Interviewer: What is the target?

Designer: A PTS sugar transporter from Bacillota, possibly just one domain of it. The site combines a largely hydrophobic helix face with loops carrying polar, charged and aromatic side chains.

Interviewer: The target sequence is: MIKLLRVDYRLVHGQVAISWSRHIGADCILVANDEVAKDEMRQSMLRLSKPQGMKLVIKSIEDSVKSIKSGVTDKYKMFIVVNNIQDVERLAKEIPELNYVNLGVLPANENTKALSKAINVTSEDVKTLKKLLAKNIEIDIQQVPTEAITHVDEKLLES

The starting 63-residue minibinder is: GLFSFKTEEERQRVFNRLDRIRDRLMYRLYEAEHSPSKDKRLIRILRILLFIVAALMREAQDQ

Structure prediction before any mutation:
């Protein structure tokens, strides 16, 4: 069962991952990322940051989709994390149960505009978010579970 | 281990300080990876520093 899909450029961040896992009742974190799936140093860093009592699984986007479609993940209360909005679209195309996306943290760079203090997006990201909204996927900005939710709509994306 | 804490408050303070350093390093790595220059030496140094800080955080947590 997929409990949450979250975007966070850090992927797994200790206290935030613990808070979210408890809030949603997760027992497994799936880190879905093509680059991390091939990078042993980054995998080691993520495993050091794993919350106690959680299972941590690292897979490419393609392998994540295969595992979910096969049903082998159905027994877990899954917390899925990605580090970019493009990979949200890749998962959502293949997994019709994904109807909700949490935007956690995406920092600013020279190509971004701010949707909130914590969420900065490129023009390409805006295009992708509009496609997700058009598919009736709910998108909320919320860095930590105790923070007020900011709903993402066309008006916010145009501001 | 690398730490010898006398109280839970002391352990939590050290853990929180390391966590703030990790956040700063994560942001610096993000900047370096998204910079036009893509300084590969800086990226490598930041990845190593992040690994060290994460290992120290795990040590502080396991006390």
């Amino acid at each position: 069962m997929i409990k949450l899909l979250r975007v966070d450029y850090r992927l797994v961040h200790g206290q935030v991952a613990i808070s979210w896992s408890r809030h949603i009742g997760a027992d497994c974190i799936l880190v879905a990322n093509d680059e991390v799936a091939k990078d042993e140093m980054r995998q080691s860093m993520l495993r050091l940051s794993k919350p106690q009592g959680m299972k941590l699984v690292i897979k490419s986007i393609e392998d994540s989709v295969k595992s979910i479609k096969s049903g082998v993940t159905d027994k877990y209360k899954m917390f899925i994390v990605v580090n970019n909005i493009q990979d949200v679209e890749r998962l959502a195309k293949e997994i019709p149960e994904l109807n909700y996306v949490n935007l956690g943290v995406l920092p600013a760079n020279e190509n971004t505009k701010a949707l909130s203090k914590a969420i900065n997006v490129t023009s390409e990201d805006v295009k992708t978010l509009k496609k997700l909204l058009a598919k009736n996927i709910e998108i909320d900005i919320q860095q930590v579970p105790t923070e007020a939710i900011t709903h993402v709509d066309e008006k916010l994306l145009e501001s | 281990g690398l730490f010898s804490f006398k109280t839970e408050e002391e352990r939590q303070r050290v853990f929180n300080r390391l966590d703030r350093i990790r956040d700063r390093l994560m942001y610096r790595l993000y900047e370096a990876e998204h910079s036009p220059s893509k300084d590969k030496r800086l990226i490598r140094i930041l990845r190593i520093l992040l690994f060290i800080v994460a290992a120290l955080m795990r040590e502080a947590q396991d006390q």

How do they meet?

Designer: The binder's first helix runs past target Tyr9, Arg10, His13 and Pro107, and its second covers target Met41, Met45 and Leu48. None of these binders has been made or tested; structures and binding effects alike are predictions. Each mutant is built on, and compared with, the best design so far, the incumbent.

Interviewer: How would you categorise D23F+M26R?

Designer: Strongly affinity-reducing, by prediction. Binder Asp23 normally forms a salt bridge with target Arg10 and a hydrogen bond with His13, while binder Met26 lies against target Tyr9 and Arg10. The mutant has no reliable placement, but removing an acid and adding a positive charge beside an arginine is plausibly costly.

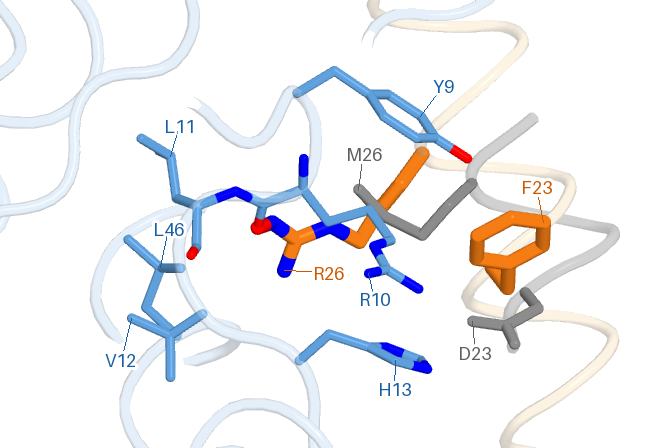
D23F+M26R near target Tyr9, Arg10 and His13, with old side chains gray, new ones orange and target residues blue. Here and below, any dashes link polar atoms that lie close in one sampled model; the text follows the consensus of the predictions, so the two can differ.

Interviewer: Does D23L+L50F raise, lower or preserve binding?

Designer: It lowers predicted binding sharply, leaving no trustworthy pose. Leucine cannot replace binder Asp23's salt bridge, though enlarging binder Leu50 against target Met45 could also hurt.

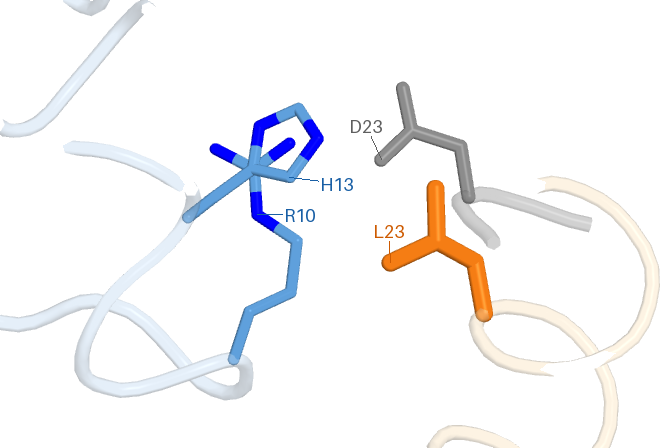
D23L beside target Arg10 and His13.

Interviewer: Rank D19T+R47K against the incumbent.

Designer: They look equivalent in the predictions. Binder Thr19 loses the hydrogen bond to target His13, and binder Lys47 loses the salt bridge to target Asp39 while staying near positive Arg42. The pose shifts, and fresh first-helix packing may compensate. The starting design stays.

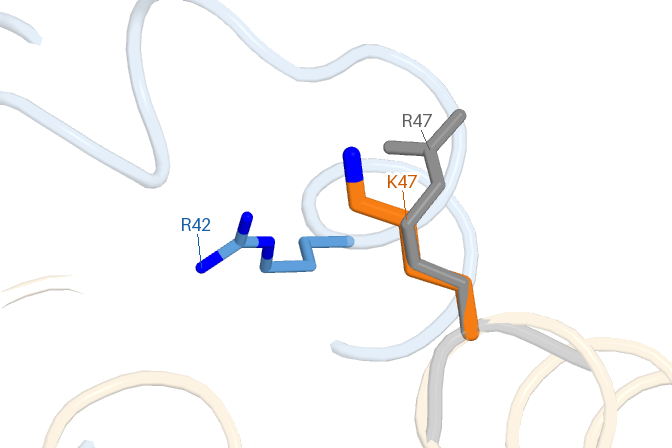
R47K near target Arg42, with the old binder laid onto the new pose.

Interviewer: Summarise the consequence of R22Q+R47E.

Designer: Greatly enhanced predicted binding, making this the incumbent. Binder Gln22 exchanges a hydrogen bond to target Ser49 for one to the Gly14 backbone, and rests against His13. Binder Glu47 pairs with target Arg42, although it sits near negative Asp39. Binder Gln12 also engages target Gln15, and binder Phe15 meets target Gly14 and Ile18. Perhaps the shorter residue at 22 lets the first helix settle, but neither substitution is isolated.

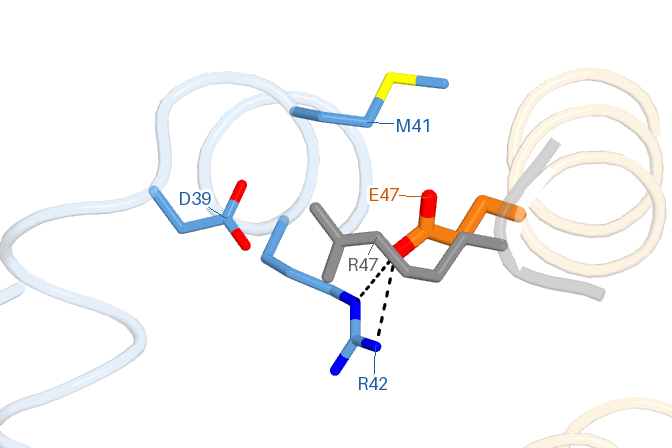
R47E among target Asp39, Met41 and Arg42.

Interviewer: Say we introduce Y27F+L29D. Gain, loss or no real change?

Designer: A large predicted loss, with no dependable pose. Binder Tyr27, which touches target Tyr9 and Pro107, loses its hydroxyl, and binder Leu29, against target Arg42, becomes an acid. Aspartate might pair with arginine, but it packs poorly and can destabilise a helix.

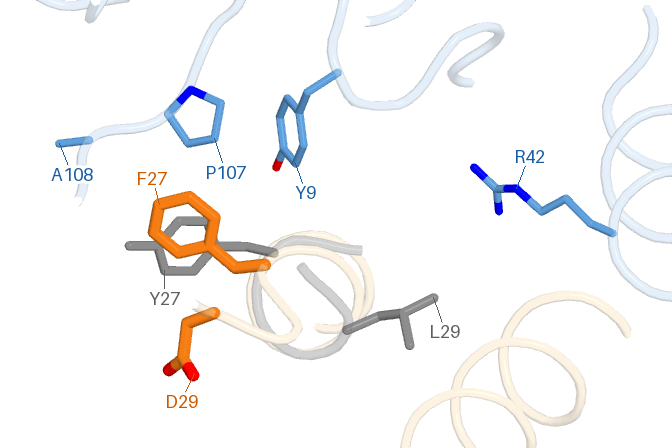
Y27F+L29D with target Tyr9, Arg42 and Pro107.

Interviewer: Any binding penalty from M26Y+D62H?

Designer: None predicted, and no bonus either. Where binder Met26 meets target Arg10, tyrosine also reaches Tyr9, His13 and Met45. Binder His62 leans on target Gln52, but binder Gln61 loses its hydrogen bond there, possibly offsetting the added packing. Neither substitution is kept.

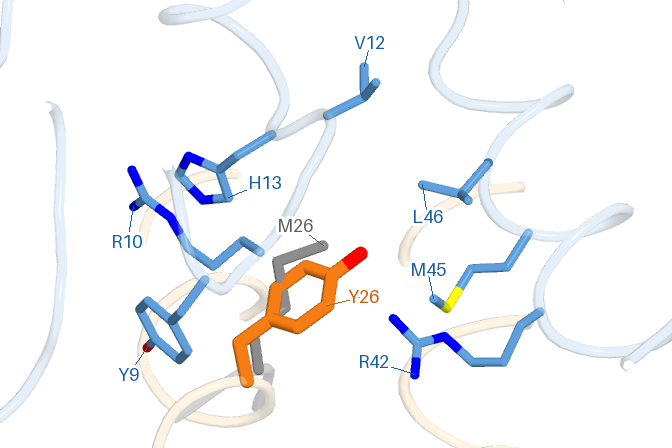
M26Y among target Tyr9, Arg10, His13 and Met45.

Interviewer: Which category fits F15Y+D62N?

Designer: Affinity-neutral, as modelled. Binder Tyr15 retains target Gln15 and Ile18 but leaves Gly14, and binder Asn62 gives up only a glancing contact with target Gln52. Keeping the aromatic ring may suffice. The incumbent stands.

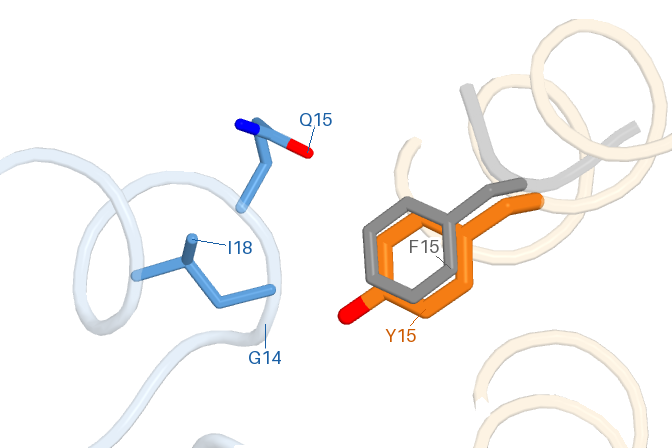
F15Y beside target Gly14, Gln15 and Ile18.

Interviewer: What does D19Y+F51I do to binding?

Designer: It is predicted to lower it. Binder Asp19 hydrogen-bonds to target His13 and the Gln15 backbone; tyrosine holds only His13. Binder Ile51 keeps target Met41 but trades Ser44 and Leu48 for Met45. Both helices may be seated less well.

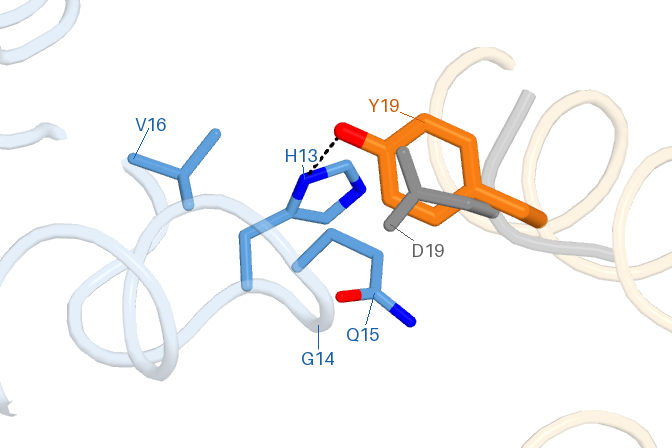
D19Y beside target His13, Gly14 and Gln15.

Interviewer: Which binds more strongly, L29W+Q61S or the incumbent?

Designer: The incumbent, by prediction. Binder Trp29 touches target Arg42 just as leucine does, while binder Ser61 seems too short for glutamine's hydrogen bond to the target Gln52 backbone. Contacts with target Gln15 and Ile18 also slip.

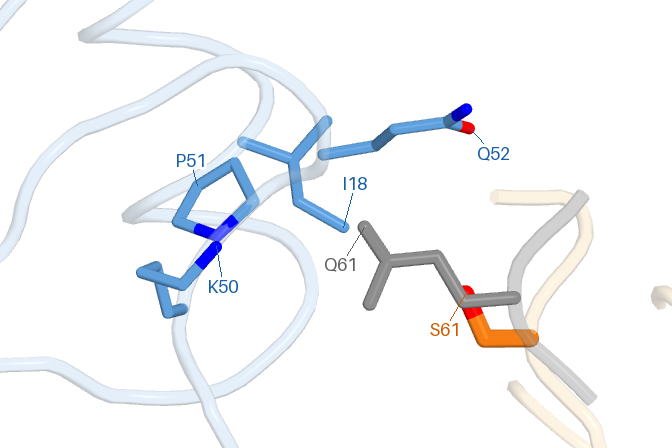
Q61S near target Lys50, Pro51 and Gln52.

Interviewer: Sum up D19L+Q22T+M26Q.

Designer: Reduced computed binding. Binder Leu19 cannot make aspartate's side-chain hydrogen bonds, binder Thr22 loses hold of target His13 and Gly14, and binder Gln26 still meets target Arg10. A looser grip on that loop is a likely cause.

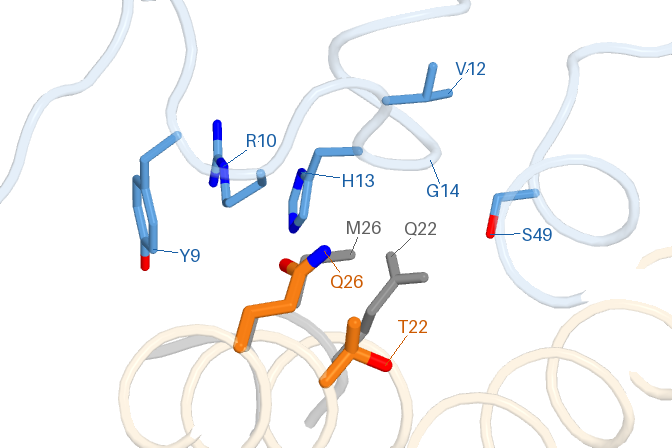
M26Q+Q22T near target Arg10, His13 and Gly14.

Interviewer: Suppose we make Y27R+F51L+A55Y. Gain or loss?

Designer: No real change is predicted, so the incumbent remains. Binder Arg27 keeps target Pro107 but drops Tyr9. Binder Leu51 stays on the target helix, swapping Leu48 for Met45, and binder Tyr55, like alanine, only grazes target Leu48. Enough hydrophobic contact apparently survives.

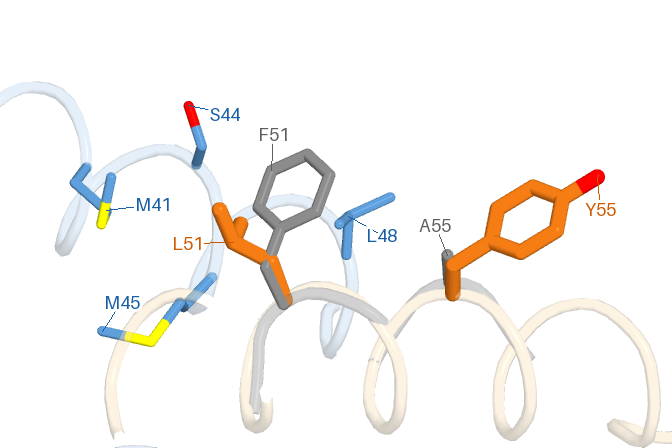
F51L+A55Y facing target Met41, Ser44, Met45 and Leu48.

Interviewer: Is there a penalty for L2I+Q22R+E47R?

Designer: Yes, a heavy predicted one. Binder position 2 makes no lasting contact either way, and the rest restores the starting arginines. Binder Arg22 returns to target Ser49, binder Arg47 returns to target Asp39 near Arg42, and contacts from binder Gln12 and Phe15 fall away, mirroring the earlier gain.

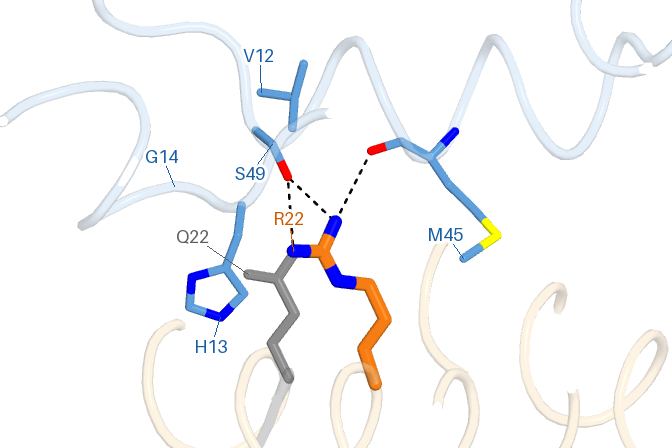
Q22R among target His13, Gly14, Met45 and Ser49.

Interviewer: Categorise D23N+F51Y+D62N.

Designer: Affinity-neutral in the predictions, and not kept. Binder Asn23 replaces the salt bridge with hydrogen bonds to target Arg10 and His13, suggesting that a neutral polar group can serve. Binder Tyr51 preserves phenylalanine's packing, and binder Asn62 bonds to target Gln52.

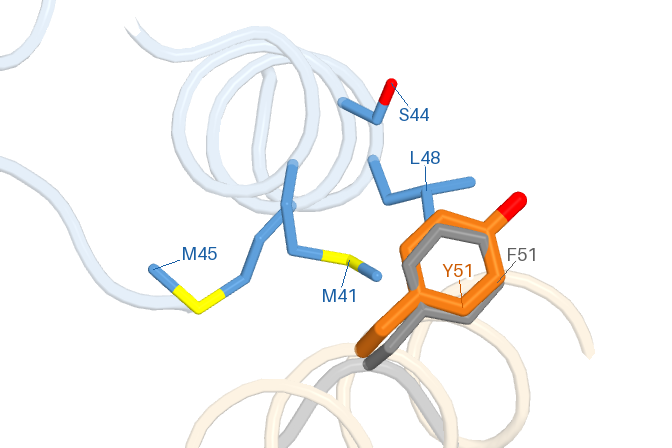
F51Y beside target Met41, Ser44 and Leu48.

Interviewer: Does N16W+A54T raise, lower or preserve binding?

Designer: It lowers modelled binding greatly. Binder Trp16 gains contact with target Gln15, and binder Thr54 touches target Met45 as well as Leu48. Yet binder Gln12 and Phe15 lose contacts, so the extra bulk may lever the binder out of position.

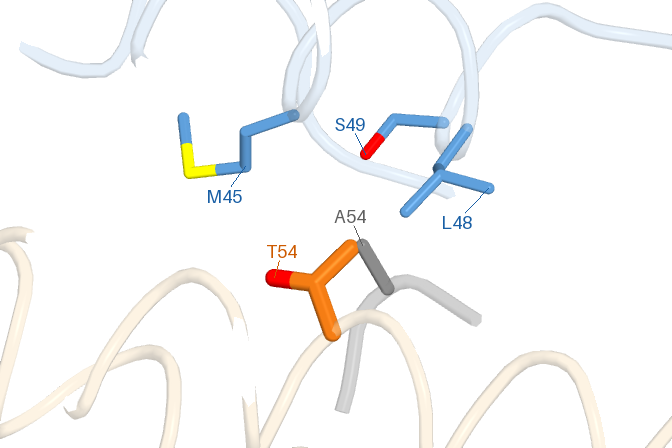
A54T near target Met45, Leu48 and Ser49.

Interviewer: How does Y27N+A54M rank against the incumbent?

Designer: The incumbent is predicted to bind far more strongly. Binder Asn27 only brushes target Tyr9 and Pro107, where tyrosine packs. Binder Met54 adds target Met45, and binder Gln12 and Phe15 again lose contacts. That hints at limited room at 54, though neither enlargement comes alone.

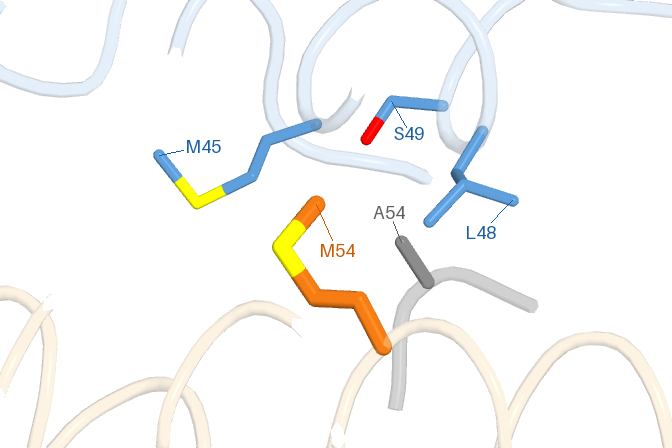
A54M near target Met45, Leu48 and Ser49.

Interviewer: What is the consequence of D19K+F51S?

Designer: Greatly reduced predicted binding, without a credible pose. Lysine cannot accept the hydrogen bonds available to binder Asp19, and serine lacks the surface binder Phe51 lays over target Met41 and Leu48. Either could be responsible.

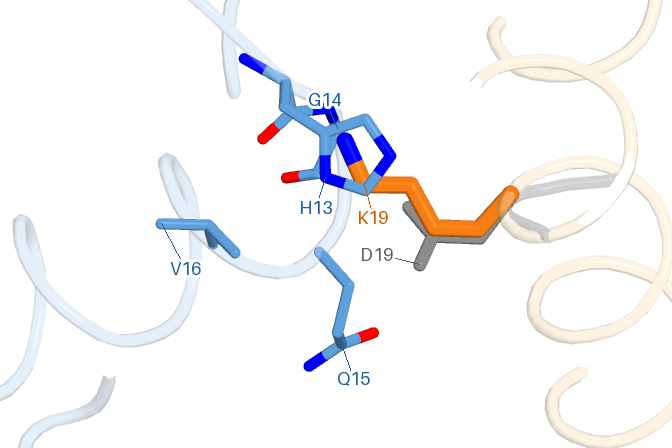
D19K near target His13 and Gln15, with the mutant laid onto the earlier design's pose.

Interviewer: Say we introduce Y30L+A55F+Q61L. Gain, loss or neither?

Designer: A predicted loss. Binder Leu30 gives up tyrosine's packing against target Tyr9 and Pro107 and its hydrogen bond to Asn109. Binder Leu61 loses the bond to target Gln52, while binder Phe55 still scarcely reaches target Leu48. New polar contacts around target Arg10 apparently cannot compensate.

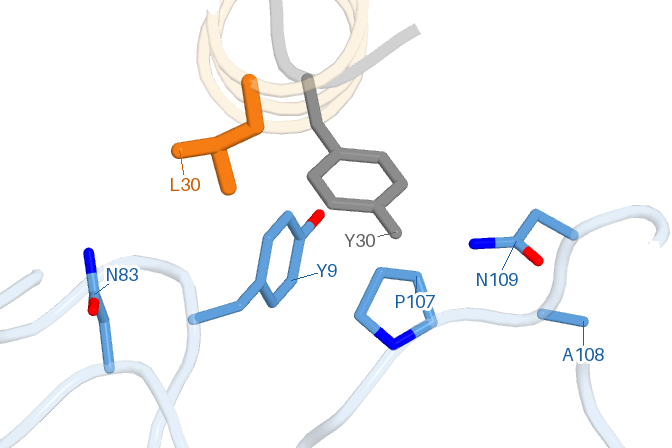
Y30L near target Tyr9, Pro107 and Asn109.

Interviewer: Any penalty from M26F+E33K+Q63A?

Designer: None; it's a predicted bonus, and the new incumbent. Binder Phe26 extends from target Arg10 to Tyr9, His13 and Met45. That packing may outweigh the cost at target Arg42, which loses salt bridges to binder positions 33 and 47 and now faces a lysine. Binder position 63 stays free of the target. Tyrosine at 26 makes similar contacts without a gain, so its hydroxyl or the accompanying substitutions may matter.

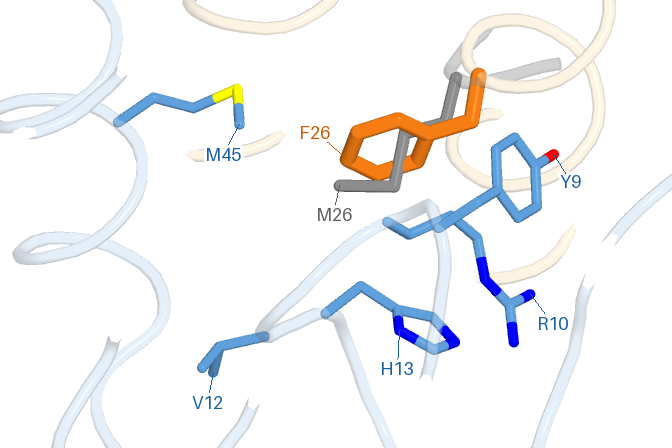
M26F among target Tyr9, Arg10, His13 and Met45.

Interviewer: How would you categorise Q22T+E47R?

Designer: Affinity-enhancing, by prediction, and it becomes the incumbent. Binder Glu47, by now unpaired, gives way to an arginine that bridges to target Asp39 and still touches Met41. Binder Thr22 loses the bond to target Gly14 but rests on His13. Both substitutions also appear in losing mutants, so context seems important.

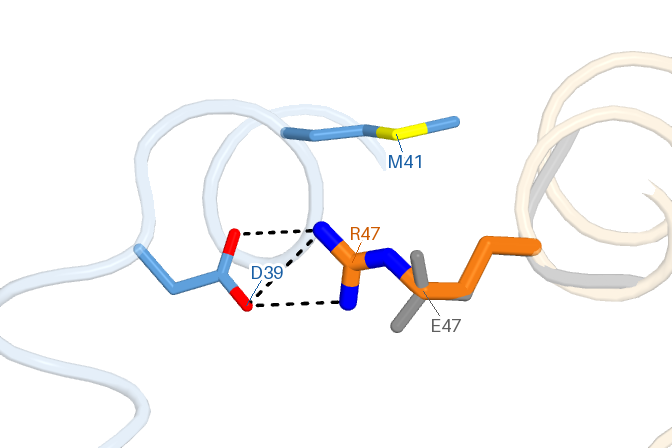
E47R beside target Asp39 and Met41.

Interviewer: Which design is best overall?

Designer: This last one: GLFSFKTEEERQRVFNRLDRITDRLFYRLYEAKHSPSKDKRLIRILRILLFIVAALMREAQDA

Relative to the start, it carries R22T+M26F+E33K+Q63A. It is predicted to bind far better, with a confidently modelled interface.

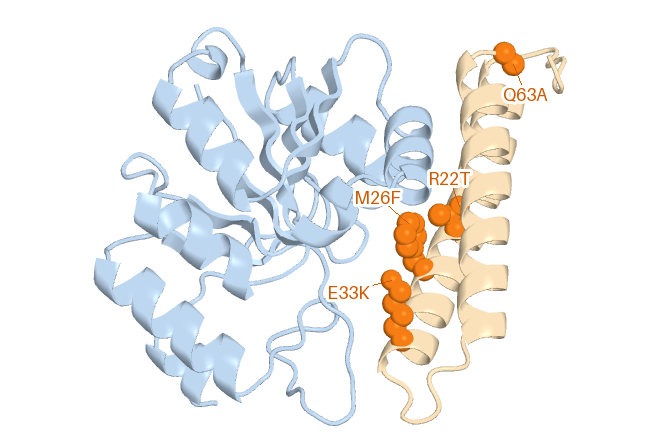
The final complex, with the target pale blue, the binder pale orange and side chains that differ from the start as orange spheres.

Interviewer: What does this target want from a binder?

Designer: With the caution that substitutions come in groups, the predictions favor compact polar residues along the target's Arg10 to Gln15 stretch: binder Asp19, aspartate or perhaps asparagine at 23, and threonine or glutamine rather than arginine at 22. Aromatic rings flank them, with binder Phe15 on target Ile18, binder Phe26 on target Tyr9 and His13, and binder Tyr27 and Tyr30 on target Pro107.

On the second helix, they favor a substantial hydrophobic side chain at 51 and a small alanine at 54 against the target's Met41 to Leu48 face, plus binder Gln61 near target Gln52. The preferred charge at binder 47 appears to depend on context, since target Asp39 and Arg42 both lie close.

They disfavor designs with hydrophobic residues at binder 23, bulky or positive ones at 19, aspartate at 29, serine at 51 or extra bulk at 54.